Client: What chemical problem does this site on the Methylophilaceae heme-binding protein pose?

Consultant: It mixes greasy methionine, leucine and phenylalanine side chains with glycines, prolines and polar groups. A binder has to cover the greasy parts while accommodating the polar ones. Every structure and outcome here is computed, not measured.

Client: The target sequence is: MDMNPKHLFINLAFAAASVSFQAHAFETQPVLNLETAQKIAAGCQAKATKEGWKMSITIVDAGANPIYFQRMNGAYIASAELSKLKALNSAGMQLPTSALEEFSFGKDKKGGPAPGLANLPGFVTLGGGIPFSVGKEFLGAIGVSGGMPDQDAACAQAGIDAIQSLLNK

The starting binder, a 73-residue minibinder, is: MRFVEAAKLFAKIIKKYNPNVDEVPVPDPNGKVYVIKFDDDGNPIEEETDSPAPLDPRRLRFQLQVLQQMLKG

How do they meet?

Consultant: Through two binder helices. In the first, Phe10, Ile13 and Ile14 lie against the target's Phe103, while Lys16 and Tyr17 engage its Glu102. The second, including Arg58 to Met70, runs across the target's Gly92, Met93, Phe123 and Leu117.

Client: What is the expected effect of R59L on binding?

Consultant: It is expected to diminish binding. The binder's Arg59, in the second helix, rests on the target's Met93 and makes a backbone-to-backbone hydrogen bond with Gly92. Leucine keeps only the Met93 contact, and the binder's Gln69 slips off the target's Leu117 and Leu120. A greasy side chain may suit this spot poorly.

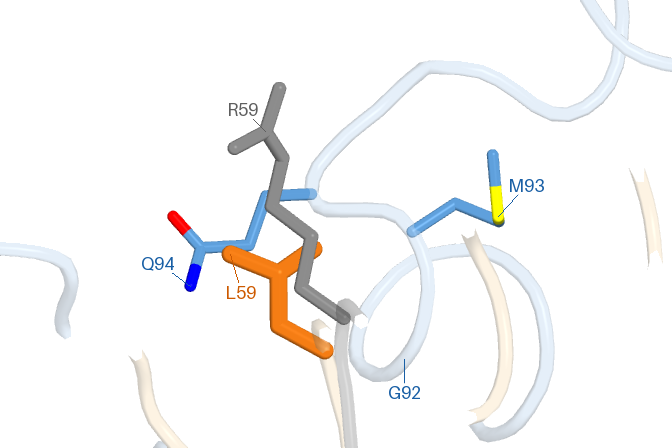
R59L beside the target's Gly92, Met93 and Gln94, with the old side chain gray, the new one orange and target residues blue. Here and below, any dashes link polar atoms that lie close in one sampled model; the text follows the consensus of the predictions, so the two can differ.

Client: Is complex formation favoured or disfavoured by R59K?

Consultant: Neither, in the prediction. Lysine gives up the target's Gly92 and Met93 and leans on Gln94. The hydrogen bond therefore looks dispensable, and polarity may matter more. The starting binder remains the best design so far.

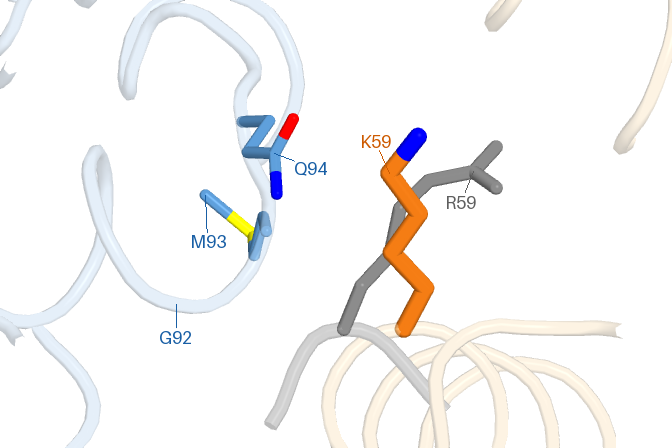
R59K with the target's Gly92, Met93 and Gln94.

Client: Is the binder worse after R58L/M70I?

Consultant: No, it is predicted to bind better. Arg58 hydrogen-bonded to the backbone of the target's Gly63, whereas leucine settles on Gly92, where the lack of a side chain leaves room. Ile70, like methionine, touches the target's Phe103, Pro113 and Ala114. The binder's Arg59 moves its hydrogen bond to the Met93 backbone, and its Phe62 and Gln65 reach the target's Leu88 and Leu120, respectively. Tighter nonpolar packing may explain the gain, but neither mutation can be credited alone. Both carry forward in the best design so far.

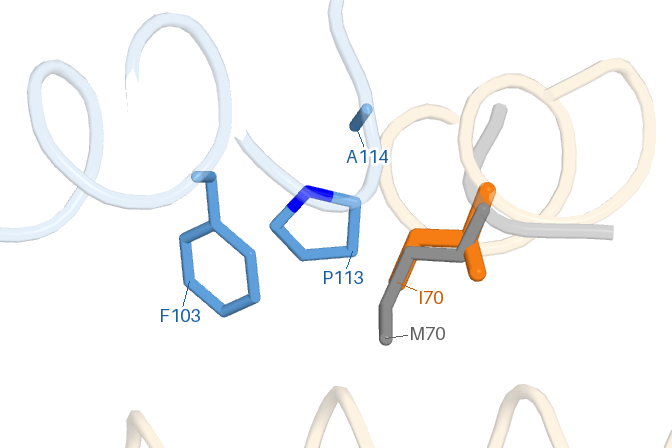
M70I with the target's Phe103, Pro113 and Ala114.

Client: Consider N18F. Does it raise, lower or preserve binding?

Consultant: It lowers predicted binding sharply. Asn18, in a binder loop, only grazes the target's Leu95. Phenylalanine presses on Gln94 and Leu95, but the binder's Tyr17 stops packing against the target's Glu102. The ring may disturb the neighbouring helix, so added contact need not help.

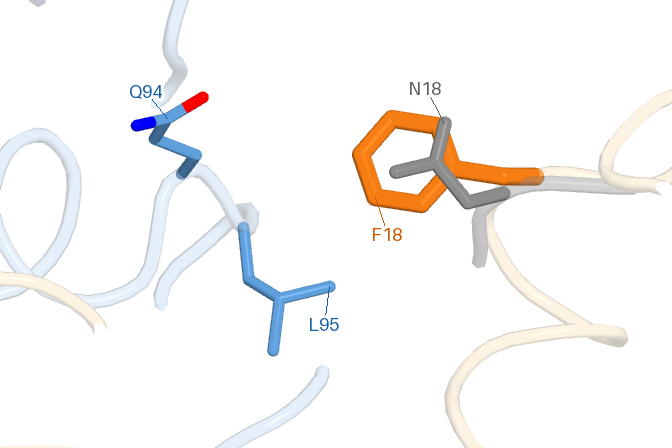
N18F with the target's Gln94 and Leu95.

Client: What should I expect from R59K/Q65A?

Consultant: Essentially no effect on predicted binding. Lys59 again trades the target's Met93 for Gln94. In the second helix, Gln65 lay against the target's Leu120 and Phe123. Alanine keeps only Phe123, which the binder's Val66 no longer touches. These contacts seem expendable in this combination, and the pair is not kept.

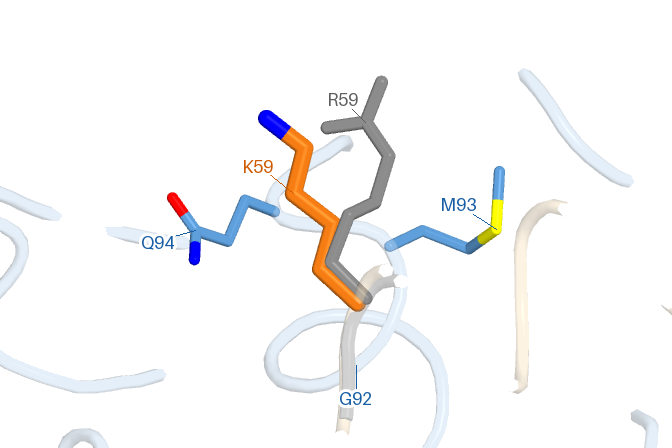
R59K with the target's Gly92, Met93 and Gln94.

Client: Does F62T favour or disfavour the complex?

Consultant: It strongly disfavours it in the model. Phe62, in the second helix, spans the target's Leu88, Asn89, Gly92, Met93 and Phe123. Threonine falls short of Leu88 and Asn89, and the binder's Arg59 loses hold of Met93. A short, polar side chain probably leaves this patch underfilled.

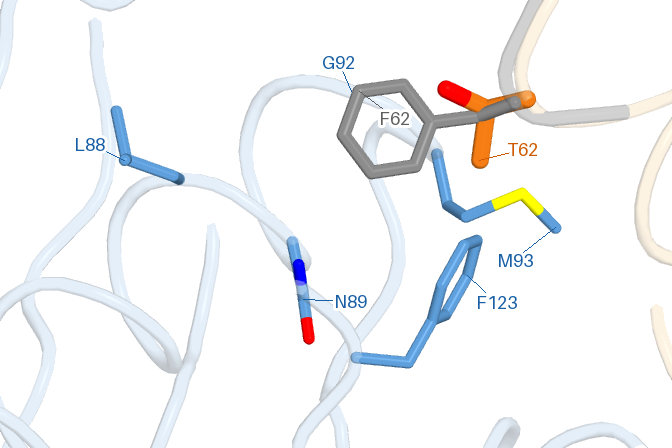
F62T with the target's Leu88, Asn89, Gly92, Met93 and Phe123.

Client: Does Q65W make a worse binder than the best design so far?

Consultant: Yes, it is predicted to bind far worse. Tryptophan leaves the target's Phe123, keeps Leu120 and spreads over Ala114, Gly116 and Leu117. The whole binder shifts, pulling its Phe10 off the target's Met93, Ile13 off Pro113 and Leu58 off Gly92. The ring seems too bulky for the original arrangement.

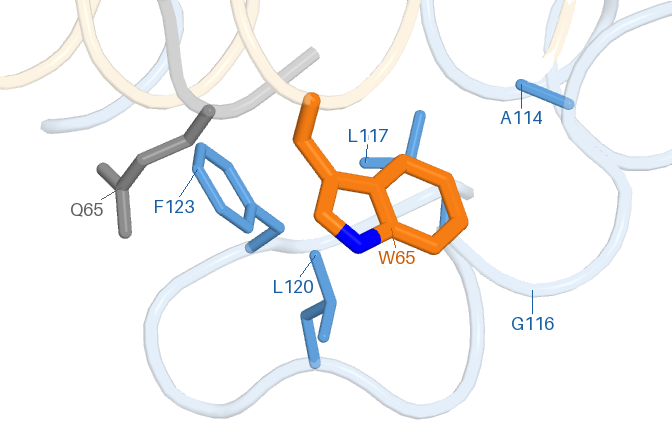
Q65W with the target's Ala114, Gly116, Leu117, Leu120 and Phe123.

Client: Does R59H raise, lower or preserve binding?

Consultant: It preserves predicted binding. Histidine retains arginine's packing and hydrogen bond with the target's Met93 and adds a bond to the Gly92 backbone. That brings no evident gain, consistent with a position that accepts various polar side chains. Arg59 stays.

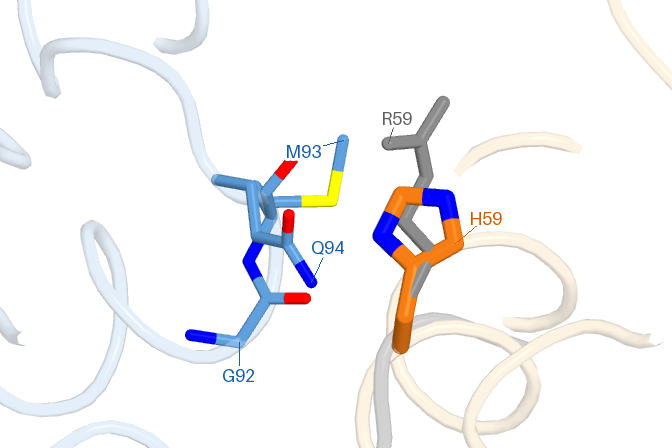
R59H with the target's Gly92, Met93 and Gln94.

Client: How is V66I/Q69H expected to affect binding?

Consultant: It is expected to weaken it. In the second helix, Ile66 meets the same target residues as valine: Met93, Phe103, Leu117 and Phe123. His69 keeps glutamine's Ala114 and Gly116 but exchanges Leu117 for Leu120. The binder's Phe62 also loses the target's Leu88, and Ile70 loses Ala114. Extra bulk may unseat the helix, though either mutation could be responsible.

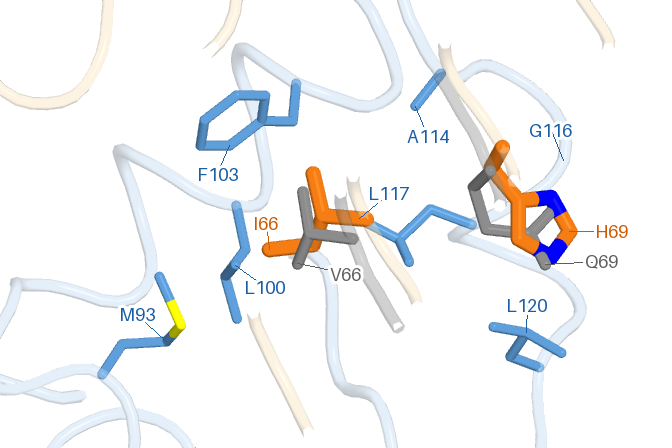
V66I/Q69H with the target's Met93, Leu100, Phe103, Ala114, Gly116, Leu117 and Leu120.

Client: Is complex formation favoured or disfavoured by Q63E?

Consultant: Disfavoured, according to the prediction. Gln63, in the second helix, just brushes the target's Met93. Glutamate lies against it, while the binder's Arg59 loses both its packing and its hydrogen bond there. A charge beside methionine may be a poor exchange for those interactions.

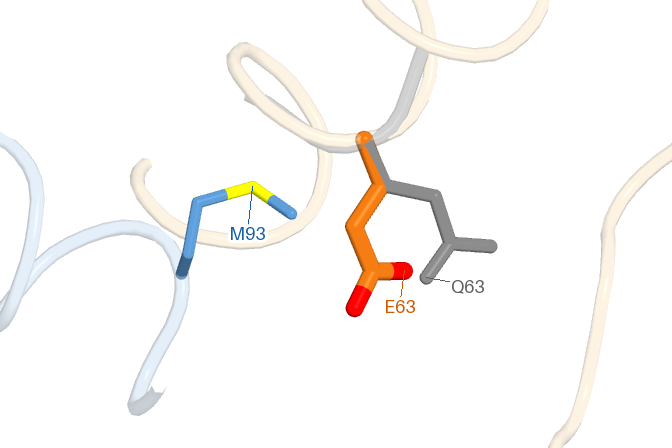
Q63E with the target's Met93.

Client: Is the binder worse after F62M?

Consultant: No, the model has it binding better. Methionine lets go of the target's Leu88 but keeps Asn89, Gly92, Met93 and Phe123. Its flexible, nonpolar chain may follow this surface more comfortably than a rigid ring, with reach that threonine lacks. Met62 joins Leu58 and Ile70 in the best design so far.

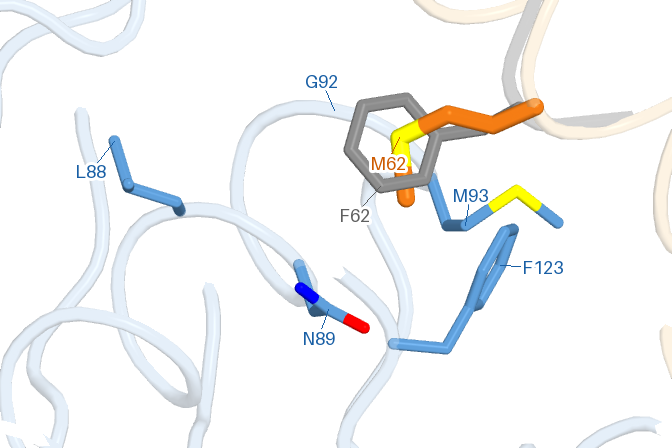
F62M with the target's Leu88, Asn89, Gly92, Met93 and Phe123.

Client: Consider Q63M. Does binding rise, fall or hold?

Consultant: Predicted binding falls. Like glutamine, methionine scarcely reaches the target's Met93, yet the binder's Arg59 again loses its interactions with that residue. Since a charged and a nonpolar replacement both do this, glutamine may help position its neighbours.

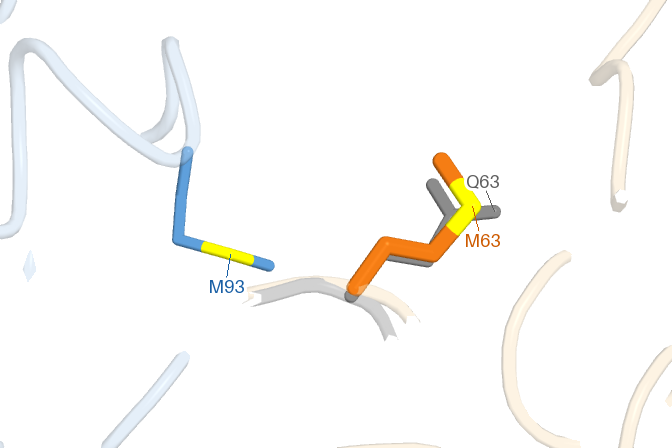
Q63M with the target's Met93.

Client: What is the expected effect of R59L/Q65A?

Consultant: Binding is expected to diminish. Leu59 touches the target's Met93 without arginine's hydrogen bond, and Ala65 keeps Phe123 but loses Leu120. Leucine is the likelier cause, since it was unfavourable alone and Ala65 was tolerated alongside lysine, although both comparisons involve earlier versions of the binder.

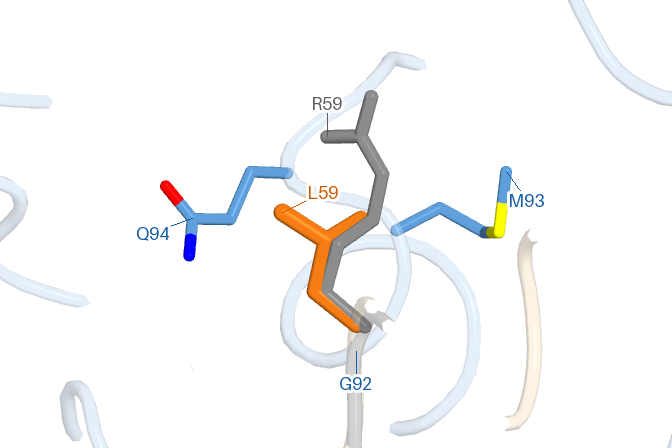
R59L with the target's Gly92, Met93 and Gln94.

Client: Is the complex favoured or disfavoured by M62P?

Consultant: Heavily disfavoured, in the prediction. Of methionine's target partners, proline keeps only Met93. The binder's Leu58 leaves the target's Gly92, Phe10 leaves Met93, and Arg59 loses its hydrogen bond. Proline is short and has no backbone NH, so it probably both empties the patch and distorts the helix.

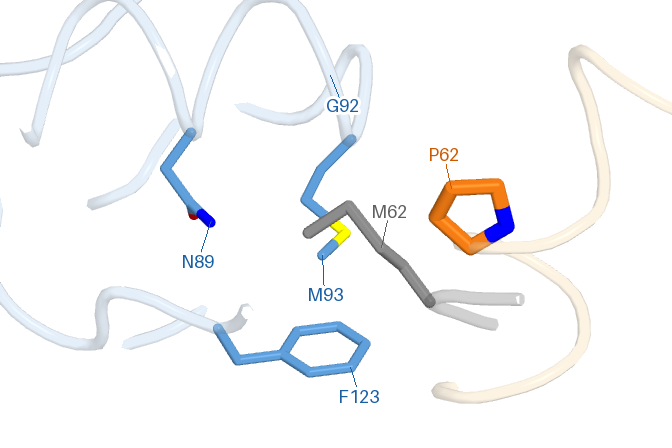
M62P with the target's Asn89, Gly92, Met93 and Phe123.

Client: Does D40K leave a worse binder?

Consultant: No, it is predicted to bind about the same. Neither aspartate nor lysine at this binder loop position makes lasting contact with the target, which probably explains why reversing the charge matters little. Asp40 stays.

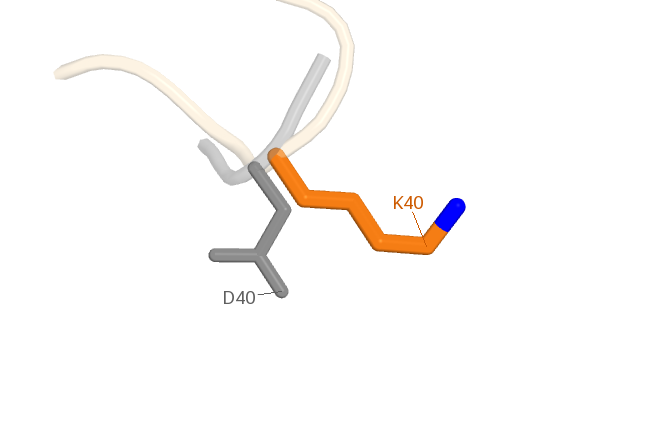
D40K, with no target residue near enough to draw.

Client: Does N30K/A53V raise, lower or preserve binding?

Consultant: It preserves it, as modelled. Both positions lie in binder loops, without steady target contact before or after. The added charge and bulk seem to have nothing to act on, and neither mutation is kept.

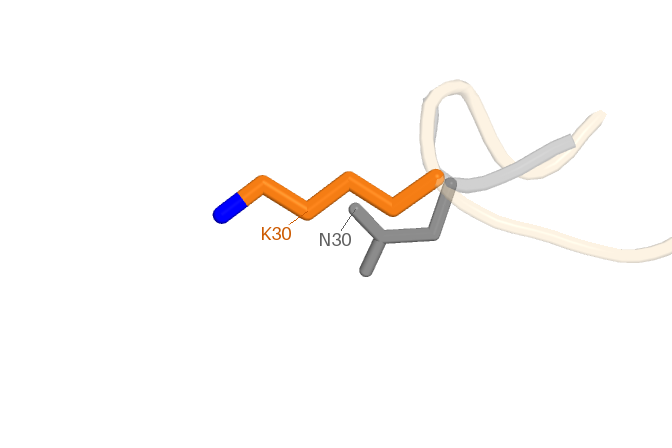
N30K, with no target residue close enough to show.

Client: What effect on binding is expected from M62L?

Consultant: It is expected to weaken binding. Leucine keeps the target's Gly92, Met93 and Phe123 but misses Asn89. Phenylalanine and methionine both reach Asn89, while leucine, threonine and proline do not, suggesting that length matters as well as greasiness.

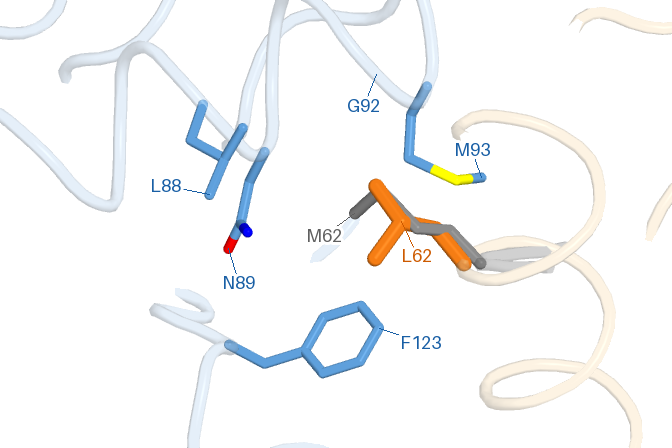
M62L with the target's Leu88, Asn89, Gly92, Met93 and Phe123.

Client: Which design is best overall?

Consultant: The one carrying R58L/F62M/M70I. It is predicted to bind better than the start, with a confidently modelled interface. Its sequence is: MRFVEAAKLFAKIIKKYNPNVDEVPVPDPNGKVYVIKFDDDGNPIEEETDSPAPLDPLRLRMQLQVLQQILKG

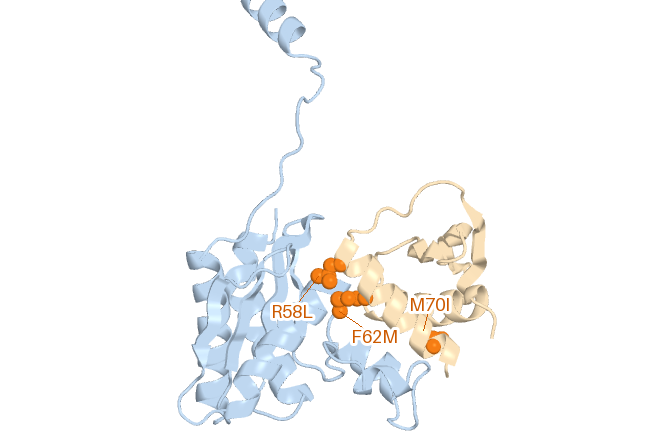
The whole final complex, with the target pale blue, the binder pale orange and side chains that differ from the start as orange spheres.

Client: So what does this target want from a binder?

Consultant: The predictions favour well-fitted nonpolar side chains with polar ones around them. Binder position 62 is the clearest case: it needs a long side chain reaching from the target's Asn89 to Phe123, with methionine preferred over phenylalanine. Leu58 on the target's Gly92 and Ile70 on its Phe103, Pro113 and Ala114 are favoured as a pair. Val66 and Gln69 cover the target's Leu117 and fare better than isoleucine and histidine together. Position 59 accepts polar arginine, lysine or histidine, and position 63 does best as glutamine.

In the first helix, Phe10, Ile13 and Ile14 cover the target's Met93, Phe103, Pro113 and Leu95. Lys16 forms a salt bridge and Tyr17 a hydrogen bond with its Glu102. These binder residues are never varied, so their preferences remain open.

The predictions argue against leucine at binder position 59, short or helix-breaking residues at 62, and bulky rings such as phenylalanine at 18 or tryptophan at 65. The loop mutations away from the interface offer no predicted gain.